Biochemist: The target is a putative metal-dependent protease of the PAD1/JAB1 superfamily from Acidilobus: MKACEPLRLSRSLLEALSREASASGHEVVGFLLGVGCRALVVFPMENVASSSVEFLANPLDVVAAHNLAEALGLELIALYHSHPFGPAAPSSKDVEGMKWWPMTWLIVSAQGARAWRLAEGKAVEVPIELVA

The starting minibinder is: DSDEEVIKIRIEFLASQFNLIKALYEKGKIKNKKAVKLFKPLLKRARRLYNAVESFSNKNEEAEELEEELEELIEFFETFIKKHEQ

Predicted structure:
């Protein structure tokens, strides 16, 4: 499975993700469902972690995301989460998580959103392309 | 910046997903059984959001509007599922 590069999404969808991230003092997490590398649907998930500096998605929400994607003829093309107190760059914990979820990761912070993929054990930034 | 704003955004995401599924169903692109399978997790999410809004200590006009929107969605999901699940 190849991570999306670039990650394509509308300005309105990116703005909605930024609003979700900025409103919470805890990390939010979810999937972006889409076709090819164009994100079309935001699937927010419950973060069951107890800390504002990490996330752990509810496994039932992960299953529900796969079911919705299948029914709509879409794919899970990116994982998004927020850093309420940090930069839009992956932590060491995020890099470990990317080994288990080897897709494009969209990280949203107060400074904006940046996308990343894993290459040879290191996070590499992926361009974000705004579409209509 | 509050739990209320996160909940409001999550309701917007839920409504968007509902409208997409409903449009596909109305155009015949998905049938009753598939629509039921897709609405069930949305119903569960709507109920969680309703409980979150209901637990607000104040009952201002905005919270009442959110509750009404969620009640309408929940009623639609429950009615549709009951009718078509058998």

Structural biologist: All structures and binding outcomes here are computed, and none has been measured.

Biochemist: Rank R10H, E12W and R45F together against the starting design, our first template. Which binds more strongly?

Structural biologist: The template, by a wide predicted margin. Its first helix forms salt bridges from Arg10 to target Glu20 and from Glu12 to target Arg19, while Arg45, on the second helix, rests on target Phe43. The variant finds no reliable pose, plausibly for want of those charge pairs.

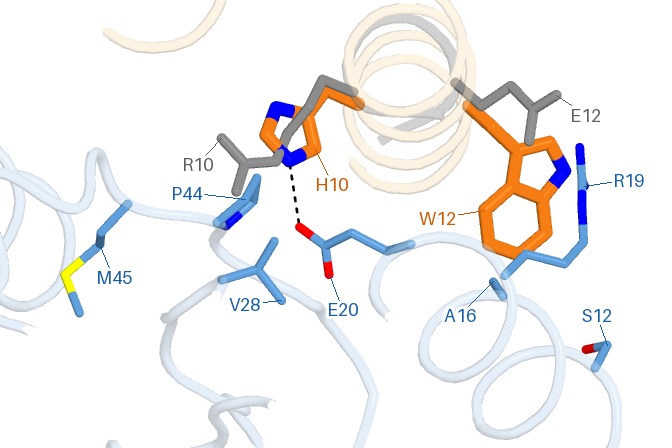
R10H and E12W near target Arg19 and Glu20, with old side chains gray, new ones orange and target residues blue. Dashes in these pictures mark polar contacts in a single prediction; the description keeps to bonds found in a majority of the models.

Biochemist: Does Q17M disrupt association with the target?

Structural biologist: No, it is predicted to promote association greatly, and becomes the template. Gln17, in the first helix, hydrogen-bonds to the target's Val42 backbone and lies against its Phe43 and Leu68. Methionine gives up the bond, keeps that packing and adds target Val41. This greasy patch apparently suits a nonpolar side chain better than an amide.

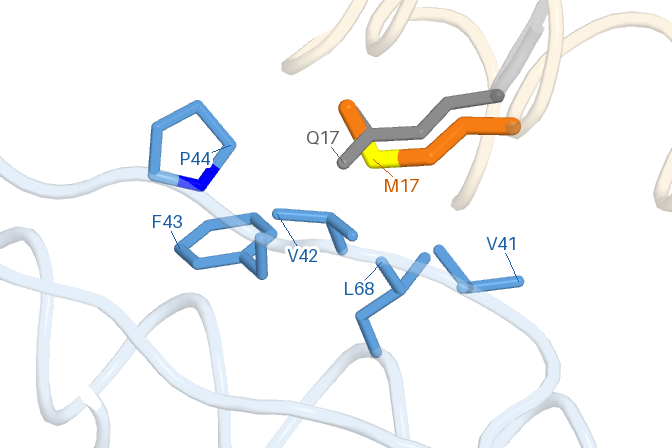
Q17M with target Val41, Val42, Phe43 and Leu68.

Biochemist: Where does a variant with R10H, E12R and R45N land?

Structural biologist: Far below the template in the predictions, with no dependable pose. Arg10 is gone again, and position 12 now offers a positive charge to target Arg19. The variant also removes Arg45, which here pairs with target Asp61 and hydrogen-bonds to the target's Pro44 backbone. The blame can't be divided.

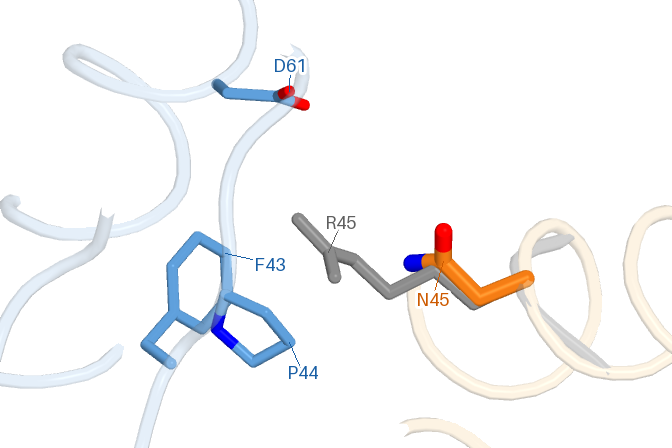
R45N, laid onto the template's pose, with target Phe43, Pro44 and Asp61.

Biochemist: Can I order F13M without worrying about losing binding?

Structural biologist: No, predicted binding drops sharply. Phe13, in the first helix, sits against target Ala16, Val42 and Pro44. Methionine reaches all of them and target Glu20 too, so its contacts don't explain the loss. Perhaps a flat, rigid ring fills the space better than a flexible chain.

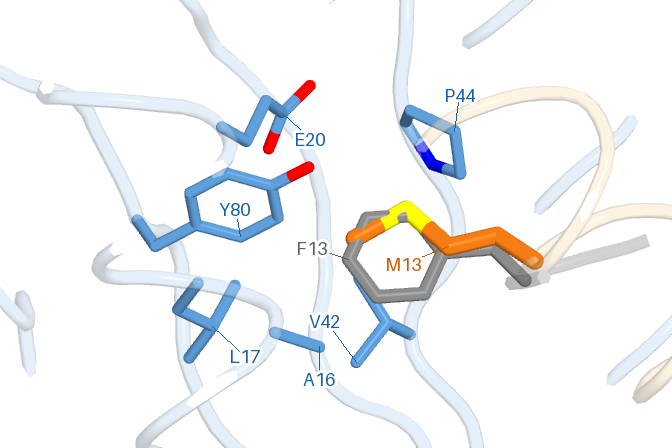
F13M among target Ala16, Glu20, Val42 and Pro44.

Biochemist: Would F13Q be preferred over the template?

Structural biologist: No, the template is expected to bind better. Glutamine hydrogen-bonds to target Glu20 and stays on target Pro44, but leaves the target's Ala16 and Val42. The polar bond seems not to repay the ring's lost packing.

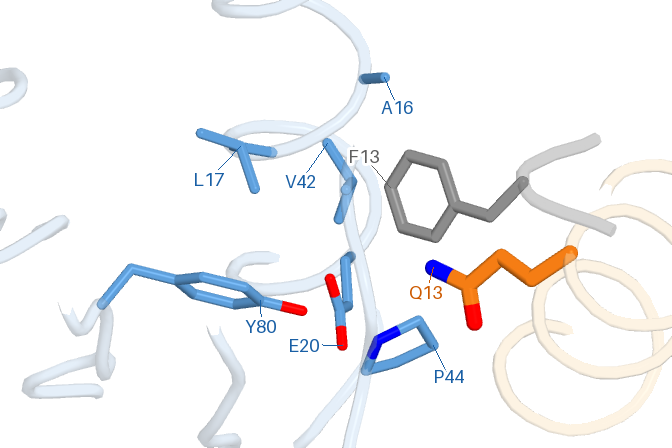
F13Q among target Ala16, Glu20, Val42 and Pro44.

Biochemist: Which is stronger, the template or a variant with D3N, E5Q and R10E?

Structural biologist: The template is predicted to be much stronger, and the variant cannot be placed reliably. Binder Asp3 only grazes target Ala23, but Glu5 pairs with target Arg19. Neutralizing it, while turning Arg10 into an acid facing target Glu20, probably spoils the charge match.

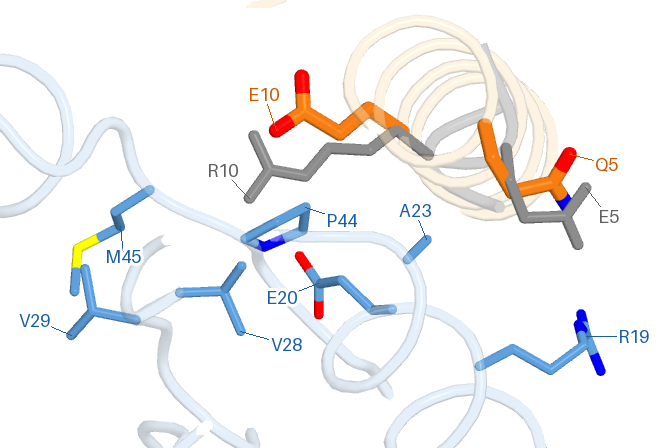
R10E and E5Q near target Arg19, Glu20 and Ala23.

Biochemist: Do I9K, S16T and R45F together disrupt association?

Structural biologist: Yes, severely in the model, leaving no trustworthy pose. Binder Ile9 lies against target Arg19 and Glu20, where lysine might be repelled by the arginine. Ser16 hardly meets target Leu40, and Phe45 cannot reproduce Arg45's polar bonds. No change is isolated.

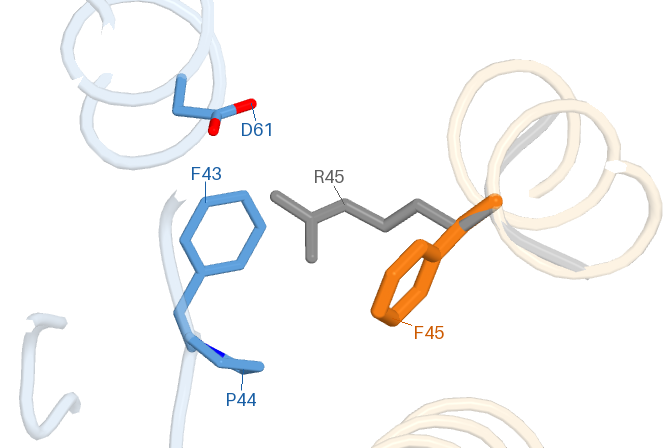
R45F, laid onto the template's pose, with target Phe43, Pro44 and Asp61.

Biochemist: Where does the combination of E5Q, I21V and L38Y land?

Structural biologist: Below the template, as computed. Gln5 loses the salt bridge to target Arg19, and the shorter Val21 only brushes target Leu72. On the second helix, Tyr38 gains a hydrogen bond to the target's Ala71 backbone but loses leucine's contact with target Leu68. Thinner hydrophobic packing may contribute.

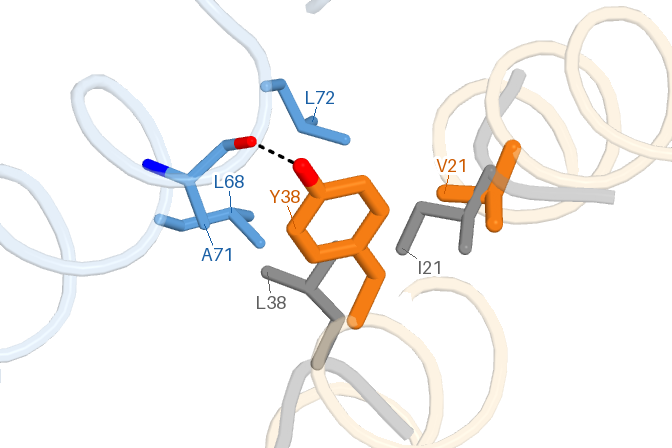
L38Y and I21V beside target Leu68, Ala71 and Leu72.

Biochemist: Can I order F13G and expect binding to hold?

Structural biologist: No, expect a steep drop, with no reliable modeled pose. Glycine leaves nothing to cover target Ala16, Val42 and Pro44, and may also loosen the binder's helix.

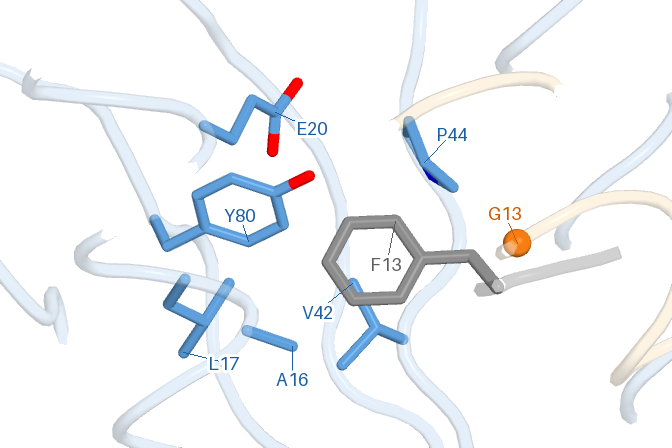
F13G with target Ala16, Val42 and Pro44.

Biochemist: Would R10L be preferred for engaging the target?

Structural biologist: No, the template is predicted to bind far better, and this change alone leaves the pose unresolved. Leucine might still touch target Pro44, but it cannot pair with target Glu20. Losing Arg10 could therefore suffice to explain the earlier variants that replace it.

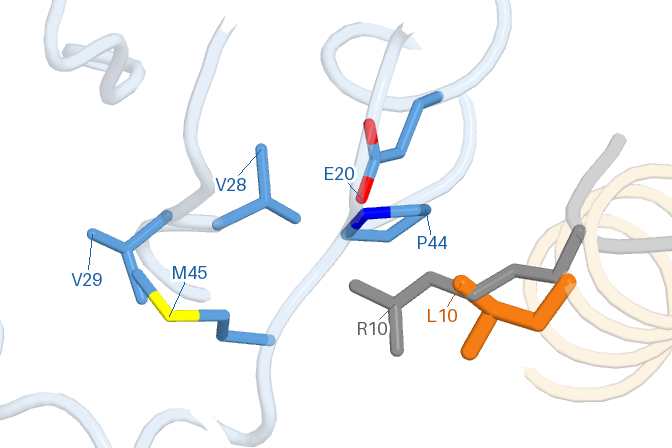
R10L near target Glu20 and Pro44.

Biochemist: How do L24K, K37E and R45M together rank against the template?

Structural biologist: The variant appears much stronger in the model and becomes the template. Lys24 lies against target Leu72, which Leu24 only skims, presumably using its hydrocarbon stem. Position 37 makes no stable contact either way. Met45 rests on target Pro44, giving up arginine's polar bonds and its contact with target Phe43. Meanwhile, binder Leu38 picks up target Asn67 and binder Pro41 picks up target Ala64. The second helix may sit better, but no single change earns the credit.

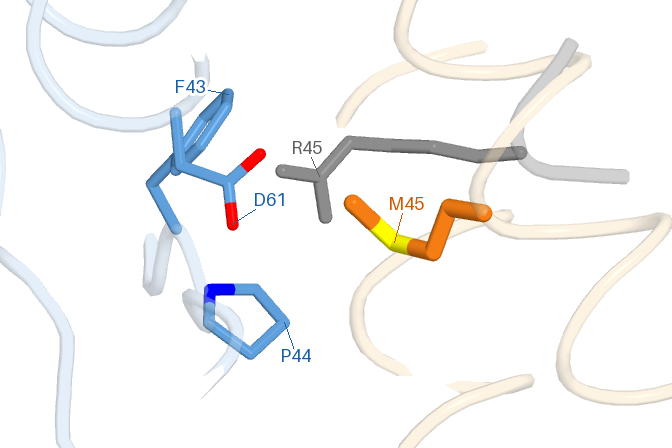
R45M with target Phe43, Pro44 and Asp61.

Biochemist: Does I9T disrupt association?

Structural biologist: No, predicted association is essentially unaffected, so the template stays. Threonine keeps target Glu20 and trades target Arg19 for Ala16. Like isoleucine it branches near the backbone, which may be enough here.

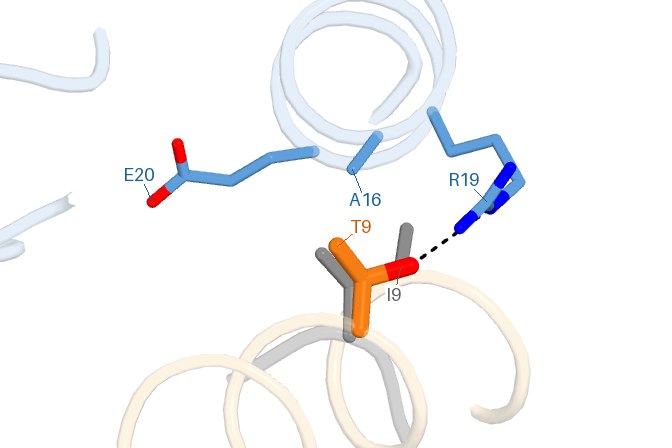
I9T beside target Ala16, Arg19 and Glu20.

Biochemist: Where does F13L land?

Structural biologist: Far below the template, by prediction. Phe13 now spans target Ala16, Glu20, Val42 and Pro44, while leucine reaches only Val42 and Pro44. As with methionine, being hydrophobic seems insufficient without the ring's shape.

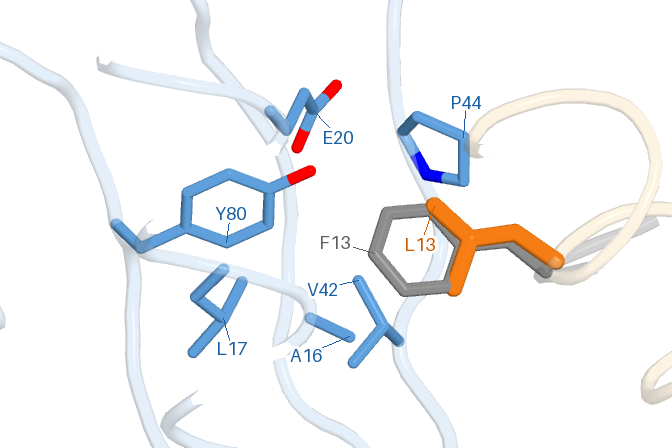
F13L among target Ala16, Glu20, Val42 and Pro44.

Biochemist: Can I order K8E, F13Y and I21K together without losing binding?

Structural biologist: No, a large loss is expected, and no convincing pose emerges. Binder Lys8 scarcely reaches target Arg19. Tyr13 adds a hydroxyl to a seemingly selective site, and Lys21 puts a charge where isoleucine meets target Leu68. Either could be costly.

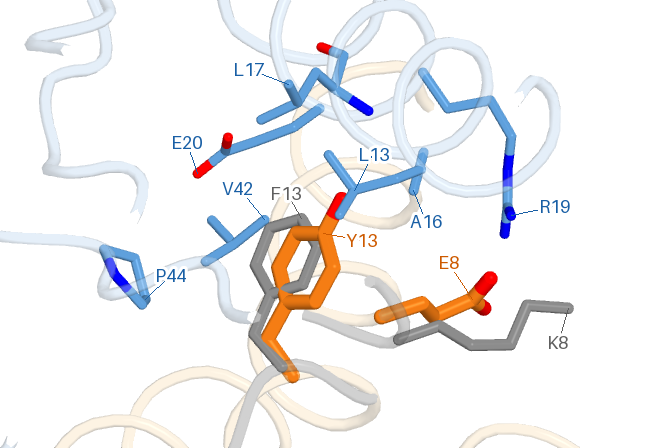
F13Y and K8E, laid onto the template's pose, with target Ala16, Arg19, Glu20 and Val42.

Biochemist: Would a variant with I9T, S16N and K44R be preferred?

Structural biologist: Yes, it is predicted to bind better and becomes the template. Thr9 again touches target Ala16 and Glu20, and Asn16 just grazes target Leu40 and Val41. On the second helix, Lys44 hardly reaches the target, whereas Arg44 lies on its Leu60 and forms a salt bridge with its Asp61. Since I9T alone is neutral, Arg44 is a plausible contributor, though it is never tried alone.

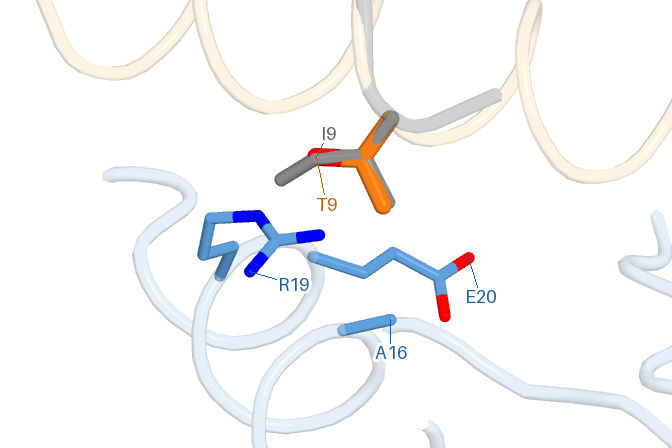
I9T with target Ala16, Arg19 and Glu20.

Biochemist: Which binds more strongly, N16F or the template?

Structural biologist: Neither; they look equivalent in the model, so Asn16 stays. Phenylalanine settles against target Val41, which asparagine only brushes, but extra contact at this apparently peripheral spot brings no clear gain.

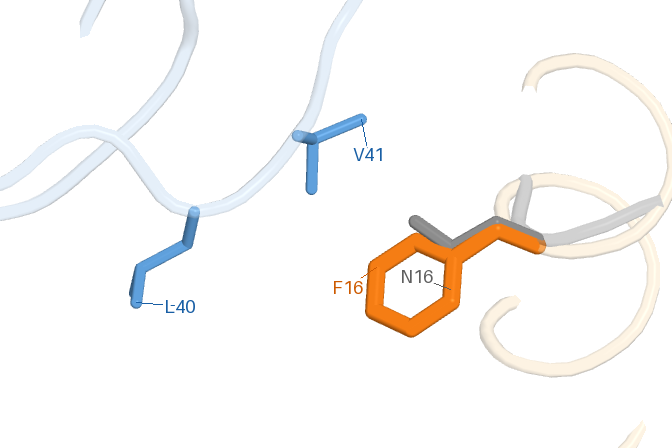
N16F beside target Leu40 and Val41.

Biochemist: Do F13L, M17N and L38A together disrupt association?

Structural biologist: Yes, predicted association suffers greatly. Leu13 again loses target Ala16 and Glu20. Asn17 restores the hydrogen bond to the target's Val42 backbone but leaves its Phe43 and Leu68, and Ala38 barely reaches target Leu68 and Ala71. Each change strips away packing, though F13L is already very costly alone.

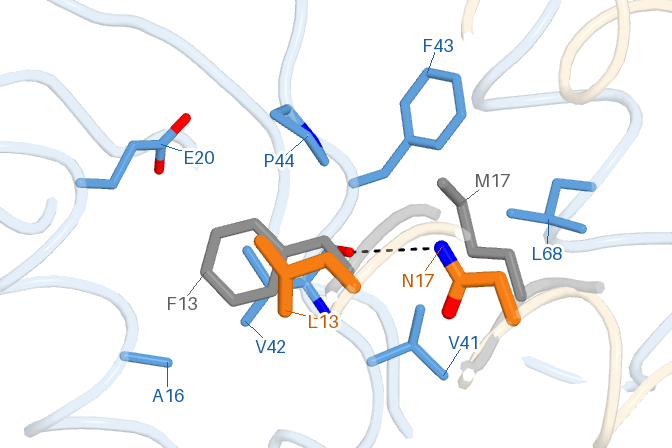
F13L and M17N with target Ala16, Val42, Phe43 and Leu68.

Biochemist: Where do E5M, R10A and F13Y together land?

Structural biologist: Far below the template in the predictions. Met5 touches target Arg19 without a salt bridge. Ala10 loses everything arginine provides: pairing with target Glu20, contact with target Pro44 and a hydrogen bond to the target's Met45 backbone. Tyr13 keeps the ring's packing and adds hydrogen bonds to target Glu20 and the Ala16 backbone. Losing Arg10 could explain the drop, so tyrosine's own effect remains unknown.

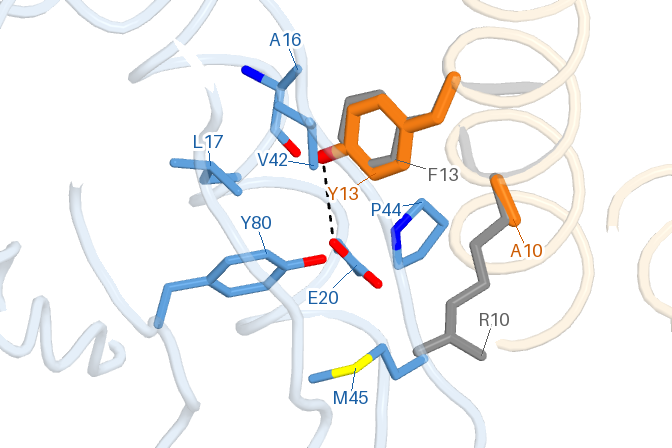
F13Y and R10A among target Ala16, Glu20, Pro44 and Met45.

Biochemist: Can I order E5R, E12D and R48K together without worrying?

Structural biologist: Yes, predicted binding holds about steady, and the template stays. Arg5 puts a like charge near target Arg19 and the shorter Asp12 loses hold of it, although binder Thr9 gains a hydrogen bond to it. Lys48 preserves Arg48's salt bridge with target Glu46. The salt bridges to target Arg19 thus look dispensable here.

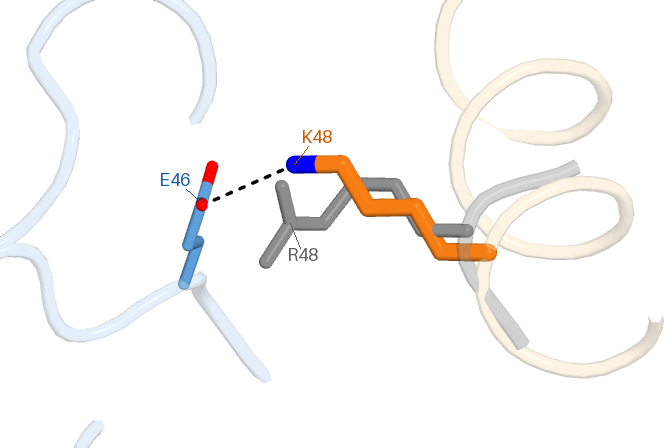
R48K beside target Glu46.

Biochemist: Which design is best overall?

Structural biologist: The one carrying I9T, S16N, Q17M, L24K, K37E, K44R and R45M. It has a confidently modeled interface and is predicted to bind far better than the start. Its sequence is: DSDEEVIKTRIEFLANMFNLIKAKYEKGKIKNKKAVELFKPLLRMARRLYNAVESFSNKNEEAEELEEELEELIEFFETFIKKHEQ

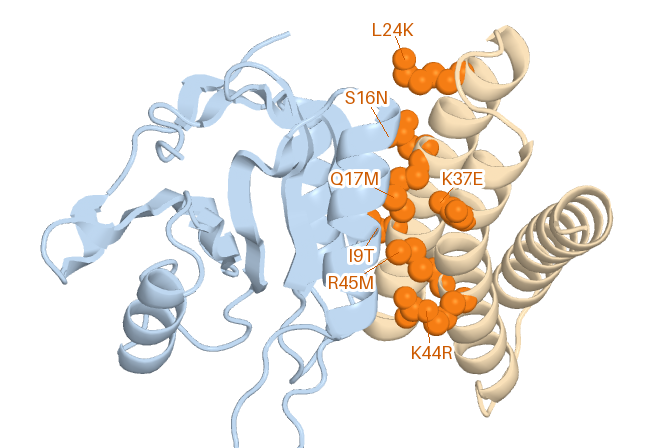
The final complex, with the target pale blue, the binder pale orange and side chains that differ from the start as orange spheres.

Biochemist: What does this target want from a binder?

Structural biologist: The predictions favor three anchors on the binder's first helix: arginine at 10 to pair with target Glu20, phenylalanine at 13 to cover target Ala16, Val42 and Pro44, and methionine at 17 against target Phe43 and Leu68.

With less certainty, they favor nonpolar bulk at binder positions 20, 21 and 38 over target Leu68, Ala71 and Leu72. Lys24, Arg44 and Met45 belong to improved combinations, and the binder's positive charges at 44 and 48 complement target Asp61 and Glu46. Binder positions 5, 9, 12 and 16 look more forgiving.

The predictions argue against removing Arg10, replacing Phe13 with a nonaromatic residue, or trading hydrophobic packing at 13 and 17 for a hydrogen bond.